An aspartate on a helix of IAB59_05715, a UPF0122 protein from the Terrabacteria group, draws a cluster of contacts from the CDR2 loop of a nanobody. Every structure and binding effect described here is computed, not measured.

Target sequence: MEELVYYTILYDIYGSLLTEKQKDYFEEYYFKNLSLSELANKYNISRNAIHKQIKETIKRLENYEDNLHLAKKNEMLENIITNISDEELKRKLQEVISL

Starting nanobody: DVQLVESGGGLVQPGGSLRLSCAASGFTLSKYTAGWFRQAPGKEREFIGAILYRSGLAKYAVSVKGRFTISRDNSKNTLYLQMNSLRPEDTAVYYCAAVRAGGGFSIESIAYWGQGTLVTVSS

Backbone model:
Amino acid sequence: MEELVYYTILYDIYGSLLTEKQKDYFEEYYFKNLSLSELANKYNISRNAIHKQIKETIKRLENYEDNLHLAKKNEMLENIITNISDEELKRKLQEVISL
Amino acid sequence: DVQLVESGGGLVQPGGSLRLSCAASGFTLSKYTAGWFRQAPGKEREFIGAILYRSGLAKYAVSVKGRFTISRDNSKNTLYLQMNSLRPEDTAVYYCAAVRAGGGFSIESIAYWGQGTLVTVSS
Repeated sequence: MEELVYYTILYDIYGSLLTEKQKDYFEEYYFKNLSLSELANKYNISRNAIHKQIKETIKRLENYEDNLHLAKKNEMLENIITNISDEELKRKLQEVISL
Repeated sequence: DVQLVESGGGLVQPGGSLRLSCAASGFTLSKYTAGWFRQAPGKEREFIGAILYRSGLAKYAVSVKGRFTISRDNSKNTLYLQMNSLRPEDTAVYYCAAVRAGGGFSIESIAYWGQGTLVTVSS
């Protein structure tokens, strides 16, 4: 849950800001469940090189979050929205979160 | 009224295939990360996979790698689960779920649940 889920949330928010190579490695590892060894074979580079690229991509995602806080803001808004009884207001706020 | 309604469950032989549908009403499914959980008898609900609302990418649990595919048809407000190469351990009630904004894939993060549809894989 923790690491795997958190990085996929960050990727959903910030992934479009990454290079194509960073997106390819990240998606295949975290979304398609290819192992580091499988990726190394596919791209004909070392397992350590794949691992390093993924770690750098995660660092980039974390840097975006550390500066923009979009994931944290969405979490905080979710907690506020949960207690709202006005269904139309809830839907409007959800649309803001989902931008 | 917010509602998720699963259909397509049933009995299937090992190695077979089955496609589940989940029709959403009362909200726009594509504004939520949405996916599937399953619960085998005597076990806790387990995450199967989800489509992320922003990117449209699907994330899968390792246990179903390469066998299950999640897709979404926004014009029909419907989520699908294509299950291939089914095994007896895939026997479970399958639930459609919409993830609370900013939430992860834990049971506590789910805003809306479907009623579940039973899939039985018998040898």

Numbering is sequential along each chain, with no antibody scheme. The aspartate is target Asp12, met by binder Leu52, Arg54 and Ser55. Binder Leu57 and Lys59 lie against an aromatic patch around target Phe31, and the framework reaches target Asn33 and Glu38. CDR1 and CDR3 face the target's helical Glu78, Gln94, Ile97 and Ser98. Each trial alters the best binder so far, called the incumbent.

The first trial is Phe105Met, in CDR3, where the phenylalanine only grazes target Val5 and Thr8. With methionine in place, the target is predicted to be engaged less well than by the incumbent. The variant cannot be placed reliably, so its contacts offer no explanation.

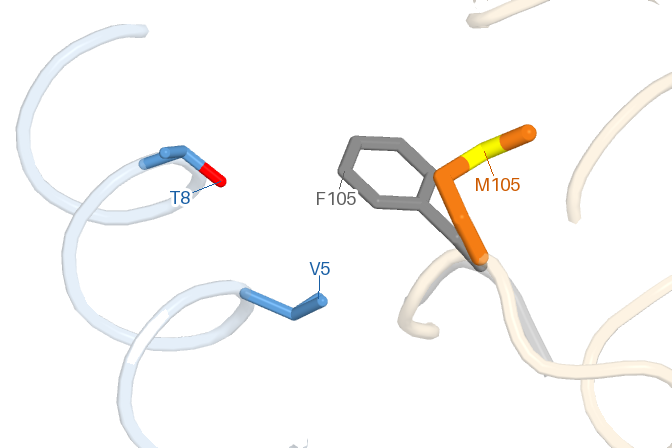
Phe105Met beside target Val5 and Thr8, with the old side chain gray, the new one orange and target residues blue. Here and below, any dashes link polar atoms that lie close in one sampled model; the text counts only contacts that most of the models share.

Tyr53Arg replaces a CDR2 ring that rests on target Ser98. Per the model, the change probably leaves affinity about where it was, and the incumbent stays. Arginine also rests on Ser98, and binder Ala101 gains contact with target Glu78. A long side chain can apparently stand in for the ring here.

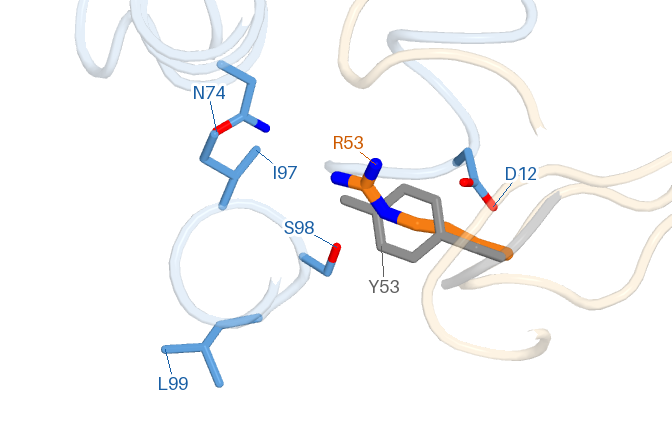
Tyr53Arg with target Asp12, Ile97 and Ser98.

Ala101Arg puts a long, charged side chain where a CDR3 methyl group meets target Ile97. The computed effect on binding is unfavorable. No dependable structure emerges, though one plausible reading is that arginine is too large for a spot beside this hydrophobic residue.

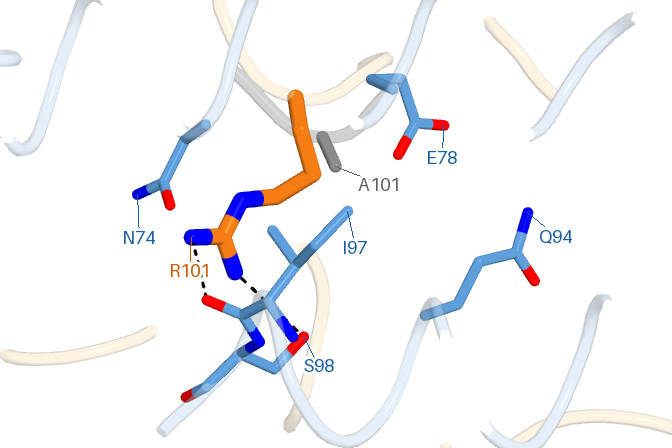
Ala101Arg with target Asn74, Glu78 and Ile97.

The next trial pairs Arg54Ser with Ala101Gly. Binder Arg54 lies against target Asp12 and Ile13, hydrogen-bonding to Asp12 through its own backbone and also to the backbone of target Leu99, while Ala101 touches target Ile97. Against the incumbent, the pair is predicted to lose heavily on binding. The variant's placement is uncertain. Both changes remove packing surface, but neither can be blamed separately.

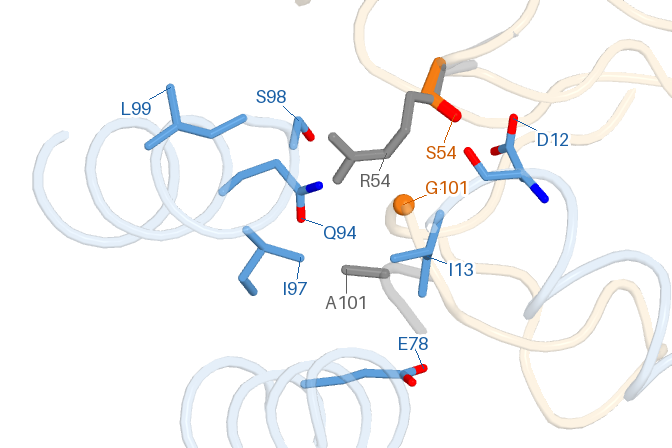
Arg54Ser and Ala101Gly laid onto the earlier design's pose, with target Asp12, Ile13, Ile97 and Leu99.

Leu52Arg brings a charge to the CDR2 position that sits against target Asp12 and Phe31. With arginine there, modelled engagement of the target is far worse than the incumbent's. There is no trustworthy pose to inspect, but the result suggests that a compact hydrophobic fit matters more here than a positive charge near the aspartate.

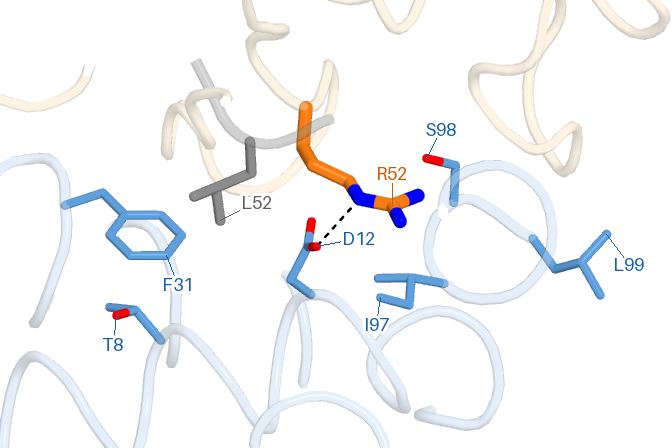
Leu52Arg with target Thr8, Asp12 and Phe31.

Lys31Tyr and Arg100Tyr come together. In CDR1, the backbone of Lys31 hydrogen-bonds to target Ser98, and in CDR3, Arg100 forms a salt bridge with target Glu78. Per the model, the pair probably boosts affinity, and it becomes the incumbent. Tyr31 lies against target Glu95 and Ser98, hydrogen-bonds to Glu95, and makes backbone hydrogen bonds to target Gln94 and Ser98. Tyr100 covers target Glu78 and Thr82, while binder Ala101 leaves Ile97. The richer CDR1 contacts may outweigh the lost salt bridge, although the two changes are not separated.

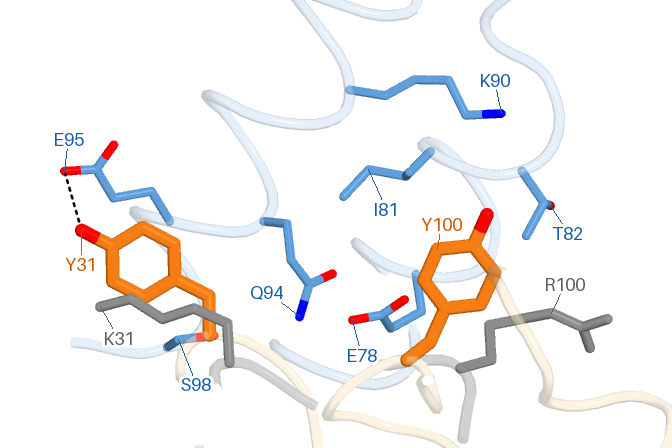
Lys31Tyr and Arg100Tyr with target Glu78, Thr82, Gln94, Glu95 and Ser98.

Ala101Tyr enlarges a residue whose backbone now hydrogen-bonds to target Glu78. Its predicted effect on binding is unfavorable. The ring reaches target Ile13, Asn74 and Ile97, but the backbone bond disappears and binder Lys59 comes off target Thr8. As with arginine, bulk here probably displaces the loop.

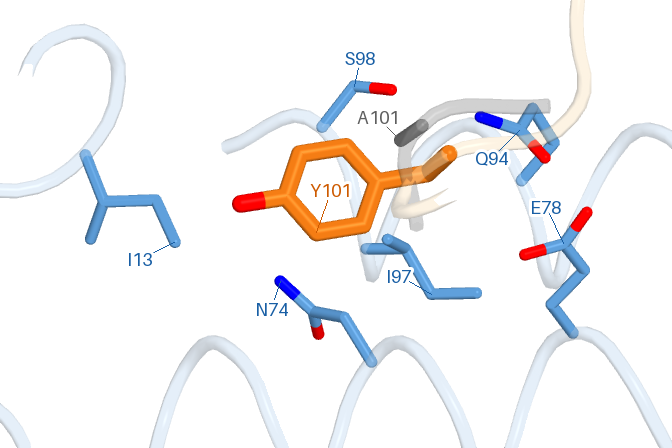
Ala101Tyr with target Ile13, Asn74, Glu78 and Ile97.

Arg54Lys and Ala58Asp both fall in CDR2, where the arginine contacts target Asp12, Ile13 and Leu99 and the alanine just brushes target Phe31. Against the incumbent, this pair likely loses on computed binding. Both new residues keep the old contacts, and binder Val2 parts from target Arg91. The contacts say little about why, though an added carboxylate may be unwelcome near so acidic a site.

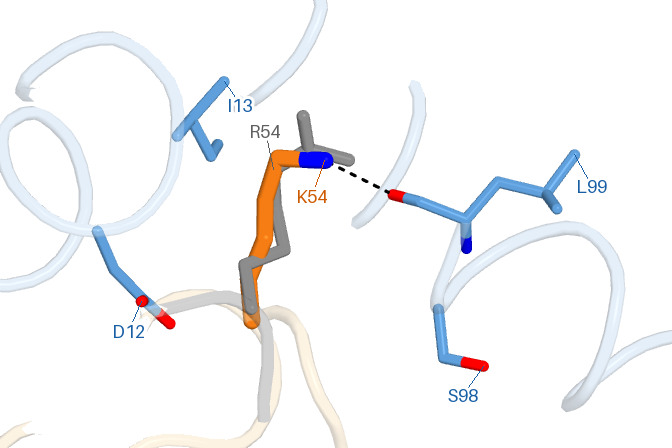
Arg54Lys with target Asp12, Ile13 and Leu99.

Phe105Leu returns to the ring that skims target Val5 and Thr8. With leucine in place, the target is predicted to be engaged better than by the incumbent, and the change is carried forward. Leu105 makes only faint contact with Val5, while binder Tyr53 gains packing against target Asp12. A compact, branched side chain may let the loops settle better than either a ring or flexible methionine does, which would make the benefit indirect.

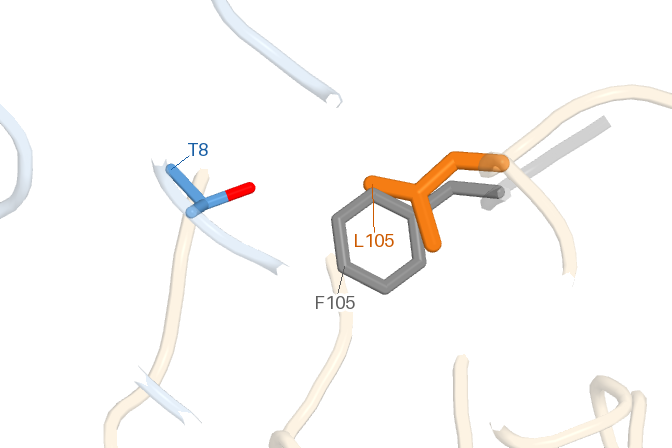
Phe105Leu beside target Thr8.

Leu52Arg is now combined with Gly102Ala. The leucine contacts target Asp12 and Phe31, and the CDR3 glycine makes a backbone hydrogen bond to target Glu78. Per the model, affinity probably falls sharply. Arg52 forms a salt bridge with Asp12 and touches target Thr8 but abandons Phe31, while Ala102 meets Glu78 without the hydrogen bond. Binder Tyr31 also loses its bond to target Glu95. Since Leu52Arg fares badly alone too, the salt bridge seems a poor trade for leucine's packing.

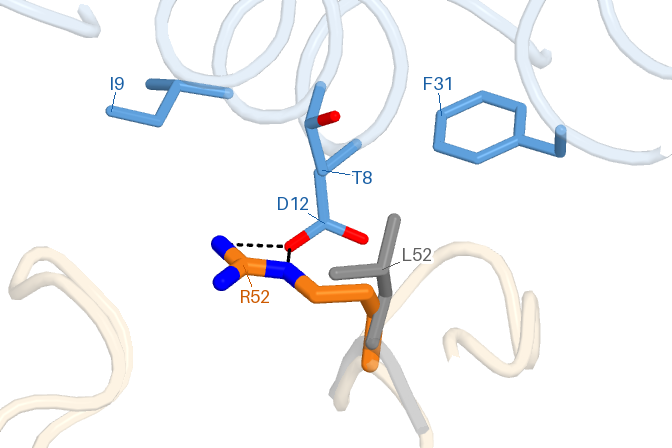
Leu52Arg with target Thr8, Ile9, Asp12 and Phe31.

Gly102Leu alters only that glycine, with its backbone bond to target Glu78. The computed effect on binding is unfavorable. Leucine finds hydrophobic partners in target Ile9 and Ile13, but the bond is gone and binder Tyr53 no longer packs against Asp12. Glycine probably allows a close backbone approach that a side chain obstructs.

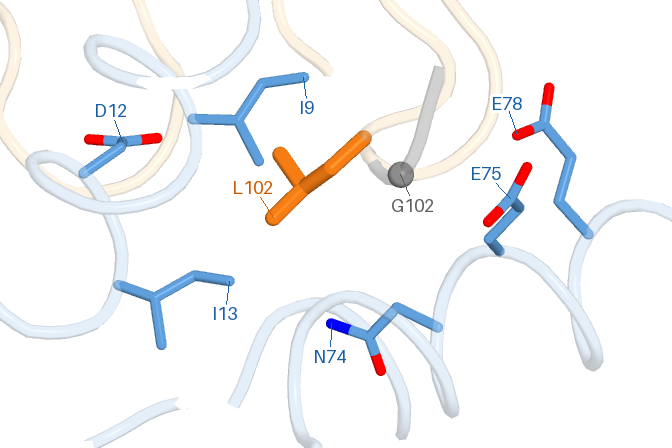
Gly102Leu with target Ile9, Ile13 and Glu78.

Lys59Trp replaces a CDR2 lysine that lies along target Thr8 and Phe31 and hydrogen-bonds to the backbone of target Tyr30. Against the incumbent, it is expected to lose on binding. Tryptophan touches target Val5 and Phe31 but lacks that bond, and binder Tyr53 and Arg54 each lose some packing. Lysine may suit the spot because it offers both a slim nonpolar stem and a polar tip.

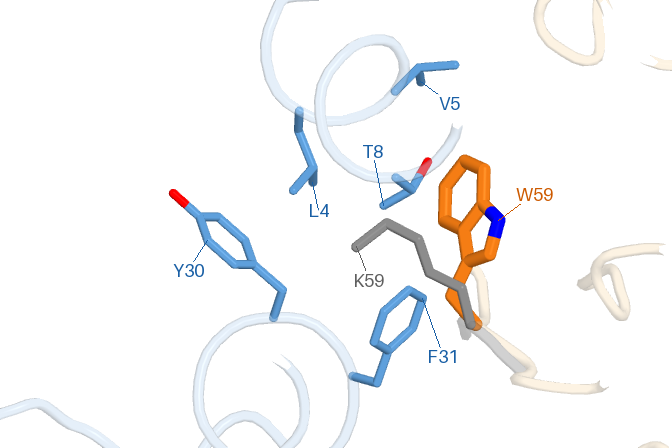
Lys59Trp with target Val5, Thr8, Tyr30 and Phe31.

Tyr100Gly removes the CDR3 ring lying over target Glu78 and Thr82. With glycine in place, modelled engagement improves, and this variant becomes the incumbent. Gly100 scarcely reaches target Glu78 and Gln94. Binder Lys59 switches its hydrogen bond from target Tyr30 to Thr8, and binder Tyr31 loses its backbone bond to Gln94. These contacts do not account for the gain, but glycine's flexibility may relieve strain in the loop.

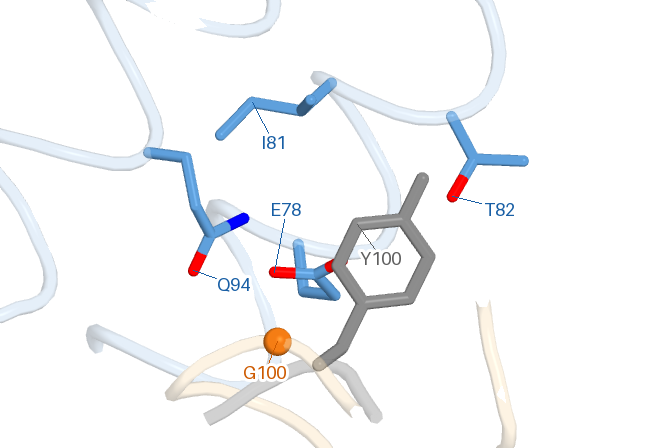
Tyr100Gly with target Glu78, Thr82 and Gln94.

Tyr53Trp comes with Ala58Ser. The tyrosine now sits against target Asp12 and Ser98, its backbone bonded to Asp12, while the alanine lies at the edge of target Phe31. Per the model, the pair probably lowers affinity a great deal. Trp53 keeps Ser98 and a hydrogen bond to Asp12 but stops packing against the aspartate, and Ser58 remains peripheral. New hydrogen bonds appear elsewhere, yet those from binder Arg54, Lys59 and Tyr60 to target Ile13, Thr8 and Phe31, respectively, vanish. Either change could be shifting CDR2 out of position.

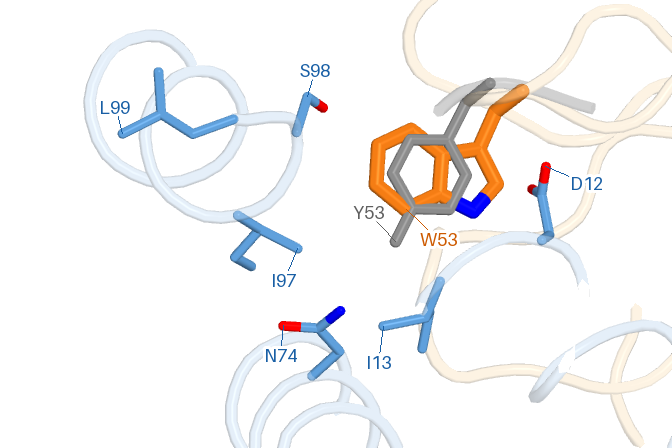
Tyr53Trp with target Asp12, Ile13 and Ser98.

Ala58Leu and Gly100Asn enlarge two residues in marginal contact, the first with target Phe31 and the second with target Glu78 and Gln94. The predicted effect on binding is strongly unfavorable. Leu58 still hardly meets Phe31, whereas Asn100 gains packing and a hydrogen bond with Glu78. The contacts leave the loss unexplained, and the cost may lie in the shape of either loop.

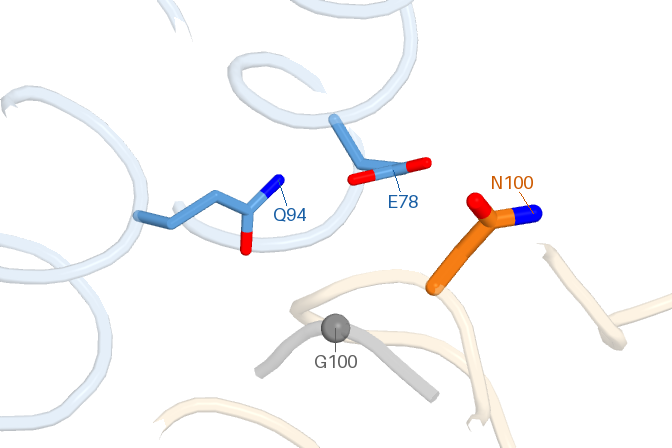
Gly100Asn with target Glu78 and Gln94.

Tyr31Phe and Tyr53Ala trim two binder tyrosines, one bonded to and lying against target Glu95, the other against target Asp12 and Ser98. Against the incumbent, the pair likely loses by a wide margin in computed binding. Binder Phe31 touches target Gln94, Glu95 and Ser98 without the hydrogen bond, and Ala53 hardly reaches Asp12. Binder Arg54 gains a salt bridge to Asp12, which apparently cannot make up for the missing hydroxyl and ring.

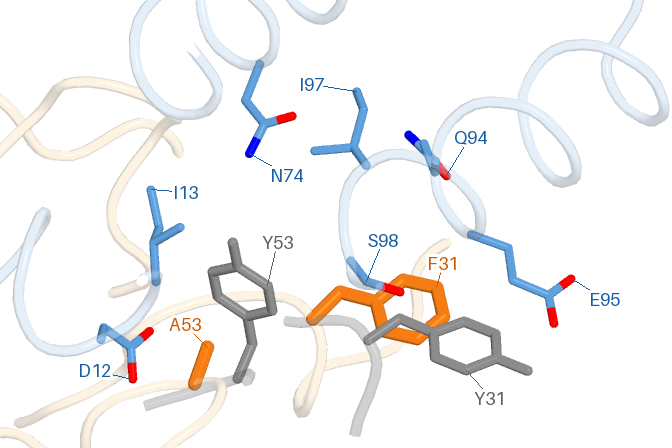
Tyr31Phe and Tyr53Ala with target Asp12, Gln94, Glu95 and Ser98.

Tyr31Phe alone removes just the hydroxyl from the residue that hydrogen-bonds to target Glu95. With this change, the target is predicted to be engaged less well than by the incumbent. The ring lies against target Gln94 and Glu95, and its backbone bonds to target Ser98, but the Glu95 hydrogen bond is absent. The hydroxyl therefore seems useful, and the larger loss in the preceding trial suggests that Tyr53Ala adds a cost of its own.

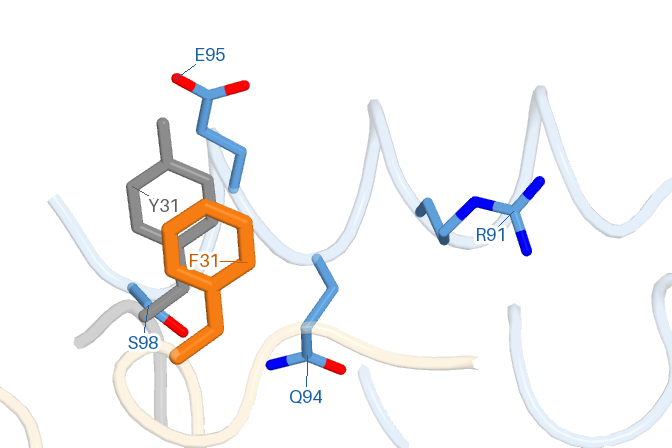
Tyr31Phe with target Gln94, Glu95 and Ser98.

The best design of the series carries Lys31Tyr, Arg100Gly and Phe105Leu relative to the start. It ranks far above the start in predicted binding, and its interface is modelled with confidence.

Final nanobody: DVQLVESGGGLVQPGGSLRLSCAASGFTLSYYTAGWFRQAPGKEREFIGAILYRSGLAKYAVSVKGRFTISRDNSKNTLYLQMNSLRPEDTAVYYCAAVGAGGGLSIESIAYWGQGTLVTVSS

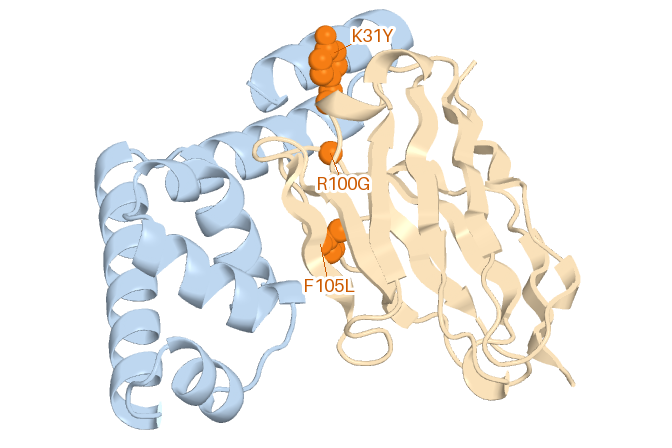
The whole final complex, with the target pale blue, the binder pale orange and the side chains that differ from the start as orange spheres.

The predictions favor a binder whose CDR2 surrounds target Asp12 with hydrogen bonds, from the backbone of positions 53 to 55 and the side chain of Ser55, while Leu52 and Leu57 cover target Phe31. Position 53 appears to want a substantial side chain, with tyrosine and arginine about equal, and lysine is preferred to tryptophan at 59. Arg54 and Ala58 are best kept, although they are varied only in pairs. Framework residues Tyr60, Ala61, Val62 and Lys65 extend the interface to target Asn33, with Lys65 also pairing with target Glu38.

In the binder's other loops, the predictions favor a tyrosine at 31 that can hydrogen-bond to target Glu95, a small Gly-Ala-Gly stretch at 100 to 102, and leucine at 105. They disfavor arginine at 52, methionine at 105 and bulk at 101 or 102, even where the larger residue brings a new salt bridge or hydrophobic contact.